Stepwise edits to a minibinder against a bacterial Clp ATPase C-terminal domain

A leucine on a target helix lay at the heart of the site, flanked by polar and acidic side chains. The target was a bacterial Clp ATPase C-terminal domain-containing protein, and the binder was a helical protein of 94 residues. Nothing was measured in the laboratory: every structure and outcome came from computation.

Target sequence: MELSALTVEDYKRILTQPEHAITKQYAALLKTDNILLQFTDDALTAIAQYAYQANETSENIGARRLHTIMENLLEDISFNAGGDYPLTKVEVDEAYVREHVSKAYKDEDLQRFIL

Starting binder sequence: SPEEENRRLVEDMLFHHLRVKVRRMVVDGMEEPDRGRAERRADRELRSLVRRLGGVHLQFVGSEAYTRAIMARLRREGTALYFRLMAEARAAAQ

Structure prediction before any mutation:
């Protein structure tokens, strides 16, 4: 039996279900900057679809790919975070994901997801 | 180990978050090629700082007050580090 690639559903599980899932960790980080980060289900699916393109078979490597995608996706939010602003809700939807991940994916940028 | 891998991922997350904020404030005005070298050195030093201060005790599941204090310290020290290193690189390019 050959190794099977992680599925989109596998990536969605990795994104949200562990106690230290990356979505929870980014939410906690941005909360220190008064940002309540939330993702729609469509956004999570889109993130998982981008991660799926790498055809990874290991959850550890898949989790690392999701972290790289999240770093690129949330760069603008991280840049604008901070200061003494009132608590601000930021919702990441599918359109946001596709816009920001698409901008980051140039031929040379794909190699960063192997780190 | 799963705990070690998670720590590394948290450190990478912290480094990226701080780098985005600090780099934009510091590196304007430098010219290539000295800019590239200085940026790489500053990134290495910031990553080392994050590893020393944050990776063991920055678990965002826990005390929000503690997390805020650690992040404030990392921001101050990271900014100071970047300014110092960029100033050194700029002076050396003279």

Each step applied one or two edits to the template, meaning the best binder found up to that point, and was judged against it.

Step 1 made the edit R24->E in binder helix 1, where the arginine lay against target F79. Put simply, the binder was predicted to stick about as tightly as before. The variant could not be placed reliably on the target, but the result suggested that a positive charge here was dispensable. The template was unchanged.

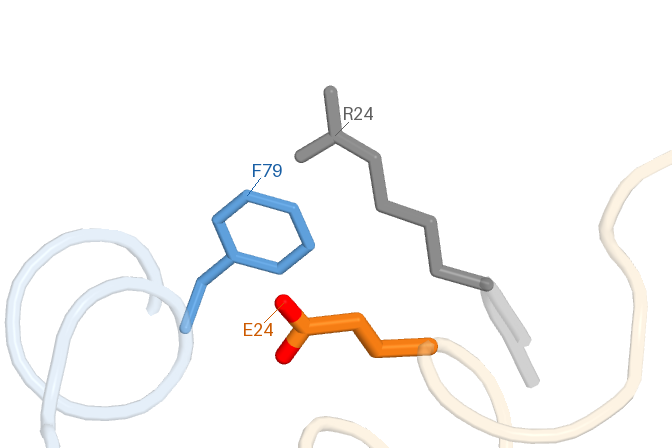
R24->E beside target F79, with the old side chain in gray, the new one in orange and target residues in blue. In every panel, a dashed line is a polar contact in that particular model; the text goes by what most predictions agree on, which may be fewer bonds.

Step 2 combined F60->Y + R68->F. In binder helix 3, F60 rested on target A28 and L29, while R68, in helix 4, touched target T32 and hydrogen-bonded to N34 and the backbone of K31 and T32. After these edits, the binder was expected to bind more loosely, and both were dropped. Its position was uncertain. A hydroxyl may have suited the nonpolar patch poorly, or an aromatic ring the polar one.

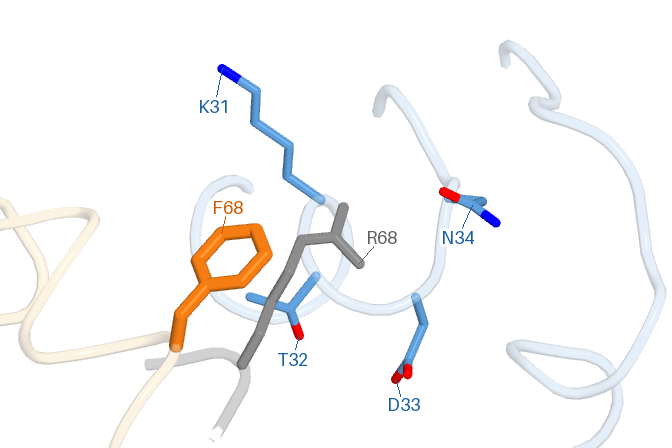
R68->F near target K31, T32, D33 and N34.

Step 3 tested M13->L in helix 1, where the methionine packed against target Q25, Y26 and L29. The variant was computed to bind about as strongly as the template and was not adopted. Leucine kept target Y26 and reached I22 but left Q25 and L29, apparently an even trade between nonpolar side chains.

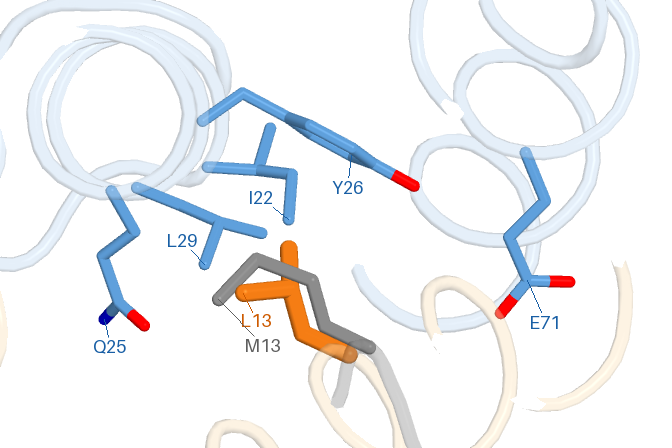
M13->L among target I22, Q25, Y26, L29 and E71.

Step 4 paired L9->F + H17->K in helix 1. L9 touched target R64 and H67, and H17 lay against target L29 and S78 while hydrogen-bonding to D33 and S78. Predicted binding deteriorated, so the template stood. No dependable structure emerged. Lysine may have failed to reproduce the histidine ring's combination of packing and hydrogen bonding, although the bulkier phenylalanine could equally have been responsible.

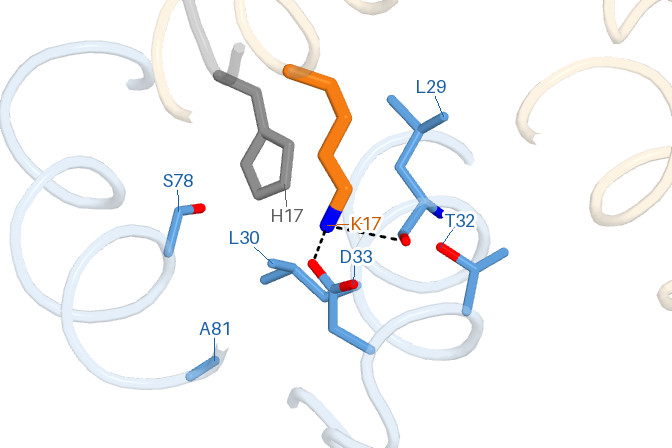
H17->K near target L29, D33 and S78.

Step 5 introduced R24->Y + E64->K. R24 contacted target F79, and E64, in helix 4, formed a salt bridge with target K31. In short, the modelled binder stuck less tightly, and the pair was discarded. The new contacts could not be established. Placing lysine beside a target lysine may have caused repulsion, but a contribution from the tyrosine could not be excluded.

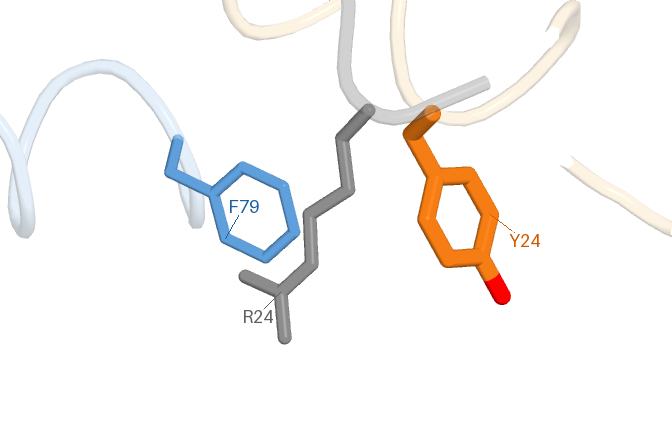
R24->Y beside target F79.

Step 6 applied H16->Q + E64->G. H16, in helix 1, leaned on target E71, and E64 paired with target K31. With these edits, the binder was expected to bind more loosely, and neither was kept. The complex was too uncertain to interpret. Glycine might have loosened helix 4, or the flexible, polar glutamine might have packed poorly.

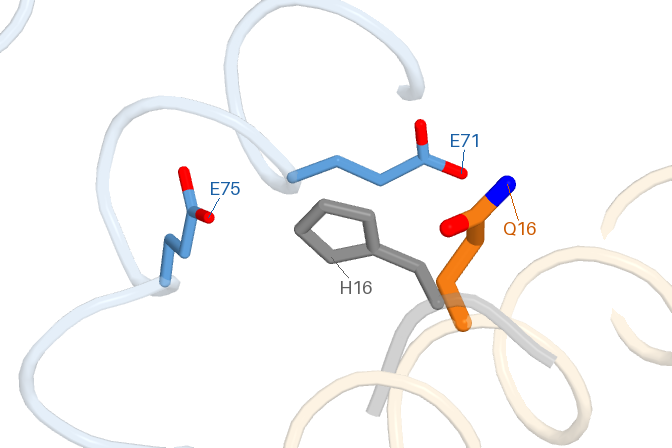
H16->Q near target E71 and E75.

Step 7 made L14->V + H16->V in helix 1. L14 only grazed target L29, while H16 rested on target E71. This variant was computed to bind more strongly and became the template. Both valines retained their predecessors' contacts. Elsewhere, binder F60 reached target Q25, binder R68 lost its hydrogen bond to target N34, and binder D12 came near the like-charged target E71. Smaller side chains may have let the helix settle differently, though this step could not apportion the gain.

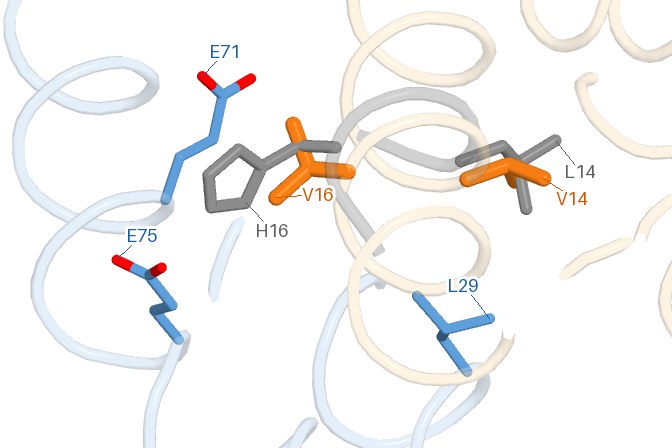
L14->V + H16->V with target L29, E71 and E75.

Step 8 tested G62->R in helix 3, at a glycine with no persistent target contact. Predicted binding improved, and the edit was carried forward. The arginine made no lasting contact either, and binder F60 lost target Q25, so the contacts did not explain the gain. Replacing a flexible glycine may have steadied the helix.

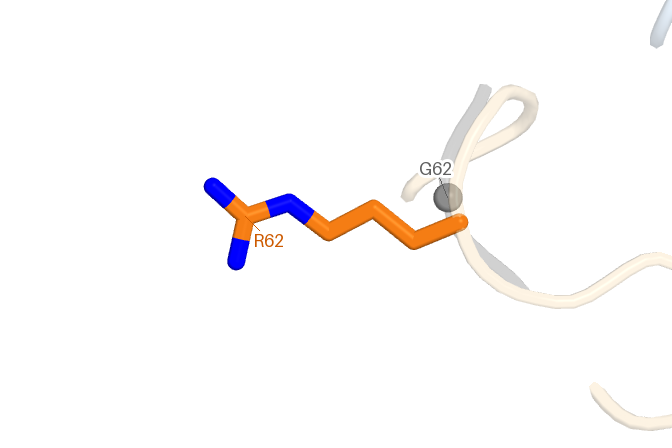
G62->R, with no target residue near enough to be drawn.

Step 9 combined F60->L + E64->P. F60 sat on target A28 and L29, and E64 was salt-bridged to target K31. Put simply, the binder was predicted to stick more tightly, and both edits entered the template. Leucine kept those contacts and added target Q25, while binder V61 reached target K24. Proline made no regular contact, so the salt bridge was evidently expendable. The smaller leucine may have allowed a closer approach, or proline may have stiffened the start of helix 4.

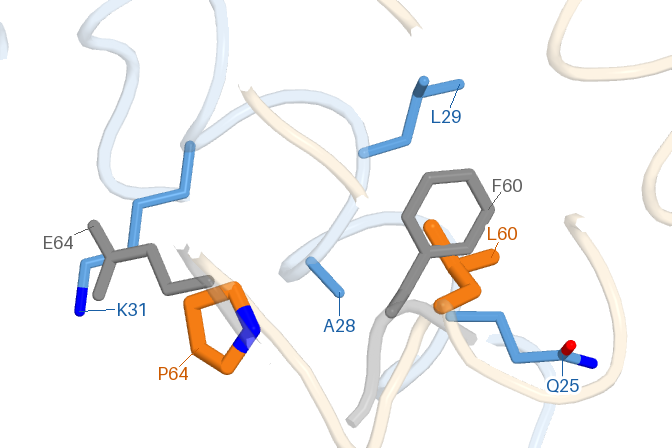
F60->L + E64->P near target Q25, A28, L29 and K31.

Step 10 made V14->L, restoring the original residue where valine just brushed target L29. After this edit, the binder was expected to bind far more loosely, so valine stayed. The variant had no trustworthy placement, and so marginal a contact did not explain the loss. The longer leucine may have disturbed packing within the edited binder.

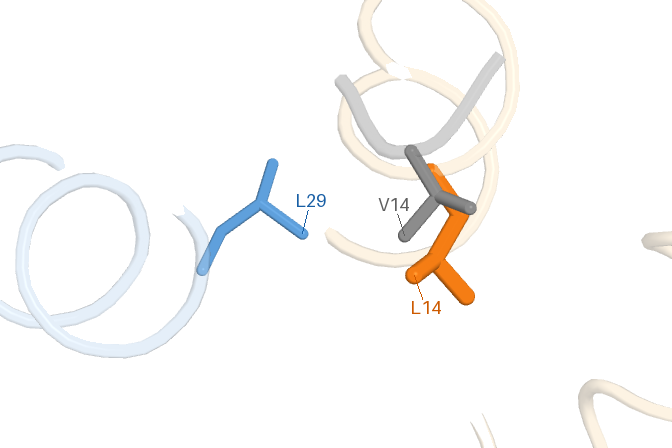
V14->L beside target L29.

Step 11 paired K21->L + R75->F. K21, in helix 1, touched target S78 and hydrogen-bonded to the backbone of S78 and A81. Both K21 and R75, in helix 4, formed salt bridges with target D33. The variant was computed to bind far more weakly than the template and was rejected. Its binding geometry was unresolved, but two nonpolar replacements would plausibly have left the target's carboxylate without charged partners.

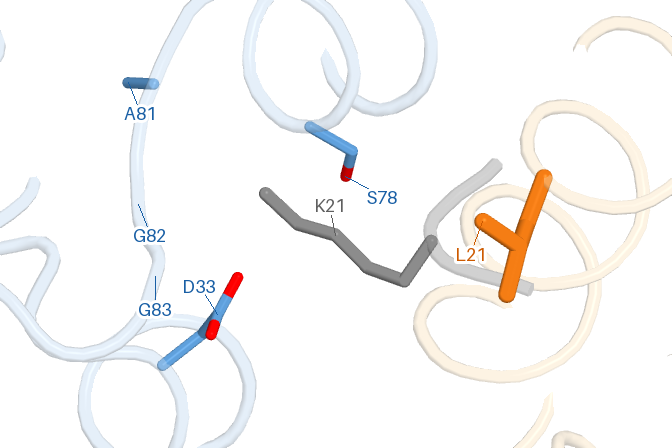
K21->L, laid onto the earlier design's pose, near target D33, S78 and A81.

Step 12 introduced R24->S + L60->I. R24 by then hydrogen-bonded to the backbone of target F79, and L60 covered target Q25, A28 and L29. Predicted binding held steady, and the template was retained. Serine made no sustained contact, again suggesting that the arginine was optional. Isoleucine lost target A28 but kept Q25 and L29, which apparently sufficed.

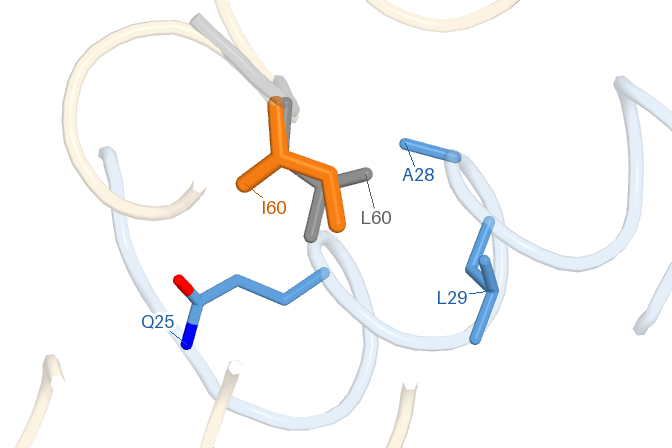
L60->I against target Q25, A28 and L29.

Step 13 applied V14->W + K21->Y. V14 lay at the fringe of target L29, and K21 engaged target D33, S78 and A81. In short, the modelled binder stuck far less tightly, and both edits were abandoned. No reliable arrangement was obtained. Tryptophan may have crowded a position where even leucine had been costly, and tyrosine could not have supplied the lysine's salt bridge.

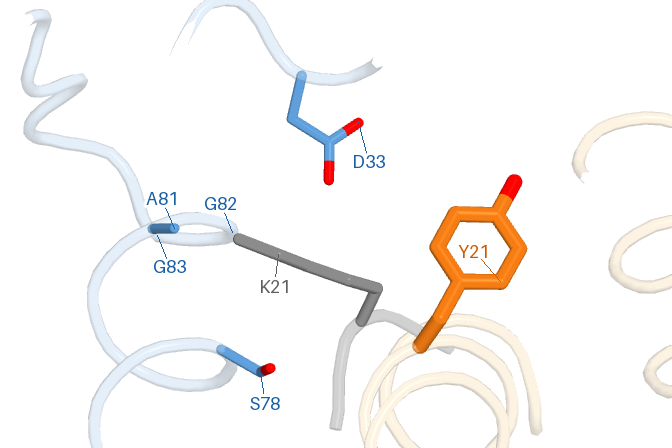
K21->Y near target D33, S78 and A81.

Step 14 combined L9->S + V14->L. L9 now packed against target I22 and H67, while V14 skimmed target L29. With these edits, the binder was expected to bind far more loosely, leaving the template in place. Serine scarcely reached either partner, and leucine still only skimmed L29. Binder L60 lost target L29, while binder N6 and R24 gained packing on target H20 and F79, respectively. Binder H17 traded packing on target D33 for a hydrogen bond. Because V14->L alone had caused a large predicted loss, the serine's share was unclear.

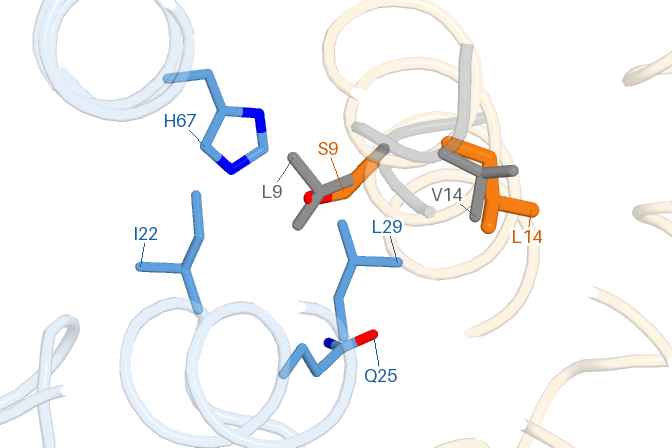
L9->S + V14->L with target I22, Q25, L29 and H67.

Step 15 made V20->A + L58->K. V20, in helix 1, touched target S78 and F79, whereas L58, in helix 3, had no stable target contact. This variant was computed to bind more strongly and became the template. Alanine kept both partners and added target E75, while lysine remained clear of the target. Binder R24 gained contacts with target F79 and the A81 backbone, binder R75 hydrogen-bonded to the target T32 backbone, and binder L9 lost target I22. Alanine may have let helix 1 sit closer, although lysine could have helped indirectly.

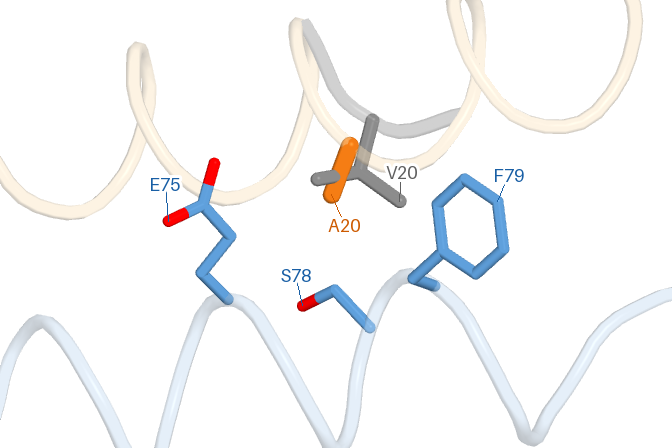
V20->A against target E75, S78 and F79.

Step 16 tested L53->S + Q59->R, in helices 2 and 3, where neither residue consistently touched the target. Predicted binding was essentially unchanged, and the edits were not kept. Both replacements also stayed off the interface, which probably accounted for the result.

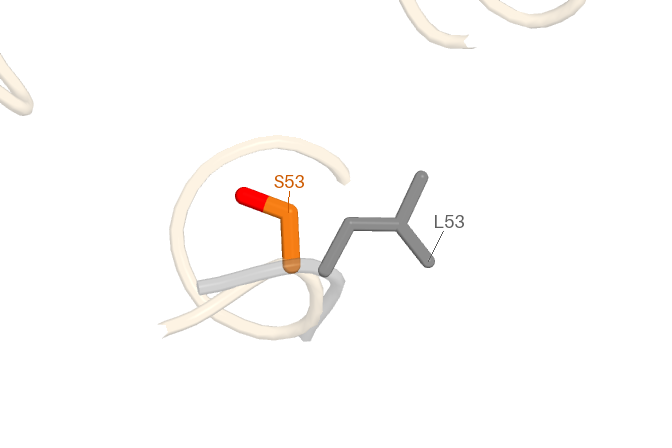
L53->S, with no target residue within drawing range.

The best design was the product of step 15, carrying L14->V + H16->V + V20->A + L58->K + F60->L + G62->R + E64->P. It was predicted to bind far better than the starting binder, with a confidently modelled interface. In that complex, binder R62 formed a salt bridge with target E19, and binder R19 formed another with target E75.

Final binder sequence: SPEEENRRLVEDMVFVHLRAKVRRMVVDGMEEPDRGRAERRADRELRSLVRRLGGVHKQLVRSPAYTRAIMARLRREGTALYFRLMAEARAAAQ

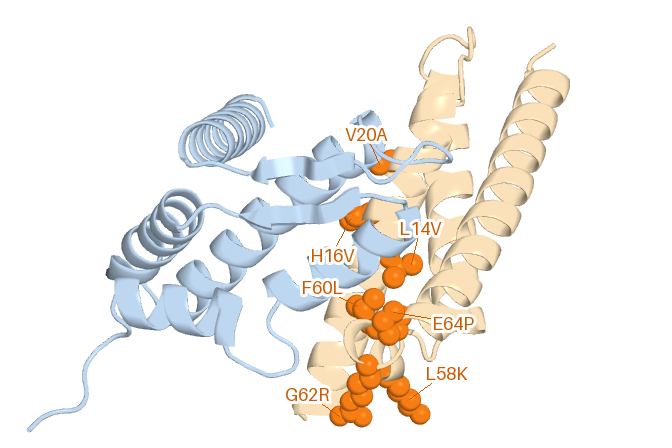
The final complex, with the target in pale blue, the binder in pale orange and side chains that differ from the start as orange spheres.

Overall, the predictions favored nonpolar coverage of the patch around target Q25, Y26, A28 and L29, supplied by binder M13, L60 and M71. Leucine served about equally at binder position 13, as did isoleucine at 60 in a paired edit. Target D33 and S78 appeared to want polar and positive partners, provided by binder H17, K21 and R75, while binder T67, R68 and R75 met target T32. Every variant that replaced H17, K21, R68 or R75 fared worse, although always with a second edit present.

The favored design also had compact side chains along helix 1: valine at 14, valine at 16 against target L74 and E75, and alanine at 20 against target E75, S78 and F79. Arginine was preferred to glycine at binder position 62, proline was accommodated at 64, and position 24 tolerated glutamate or serine. The predictions argued most clearly against enlarging binder V14 and, less directly, against uncharged replacements for the lysine and arginine facing target D33.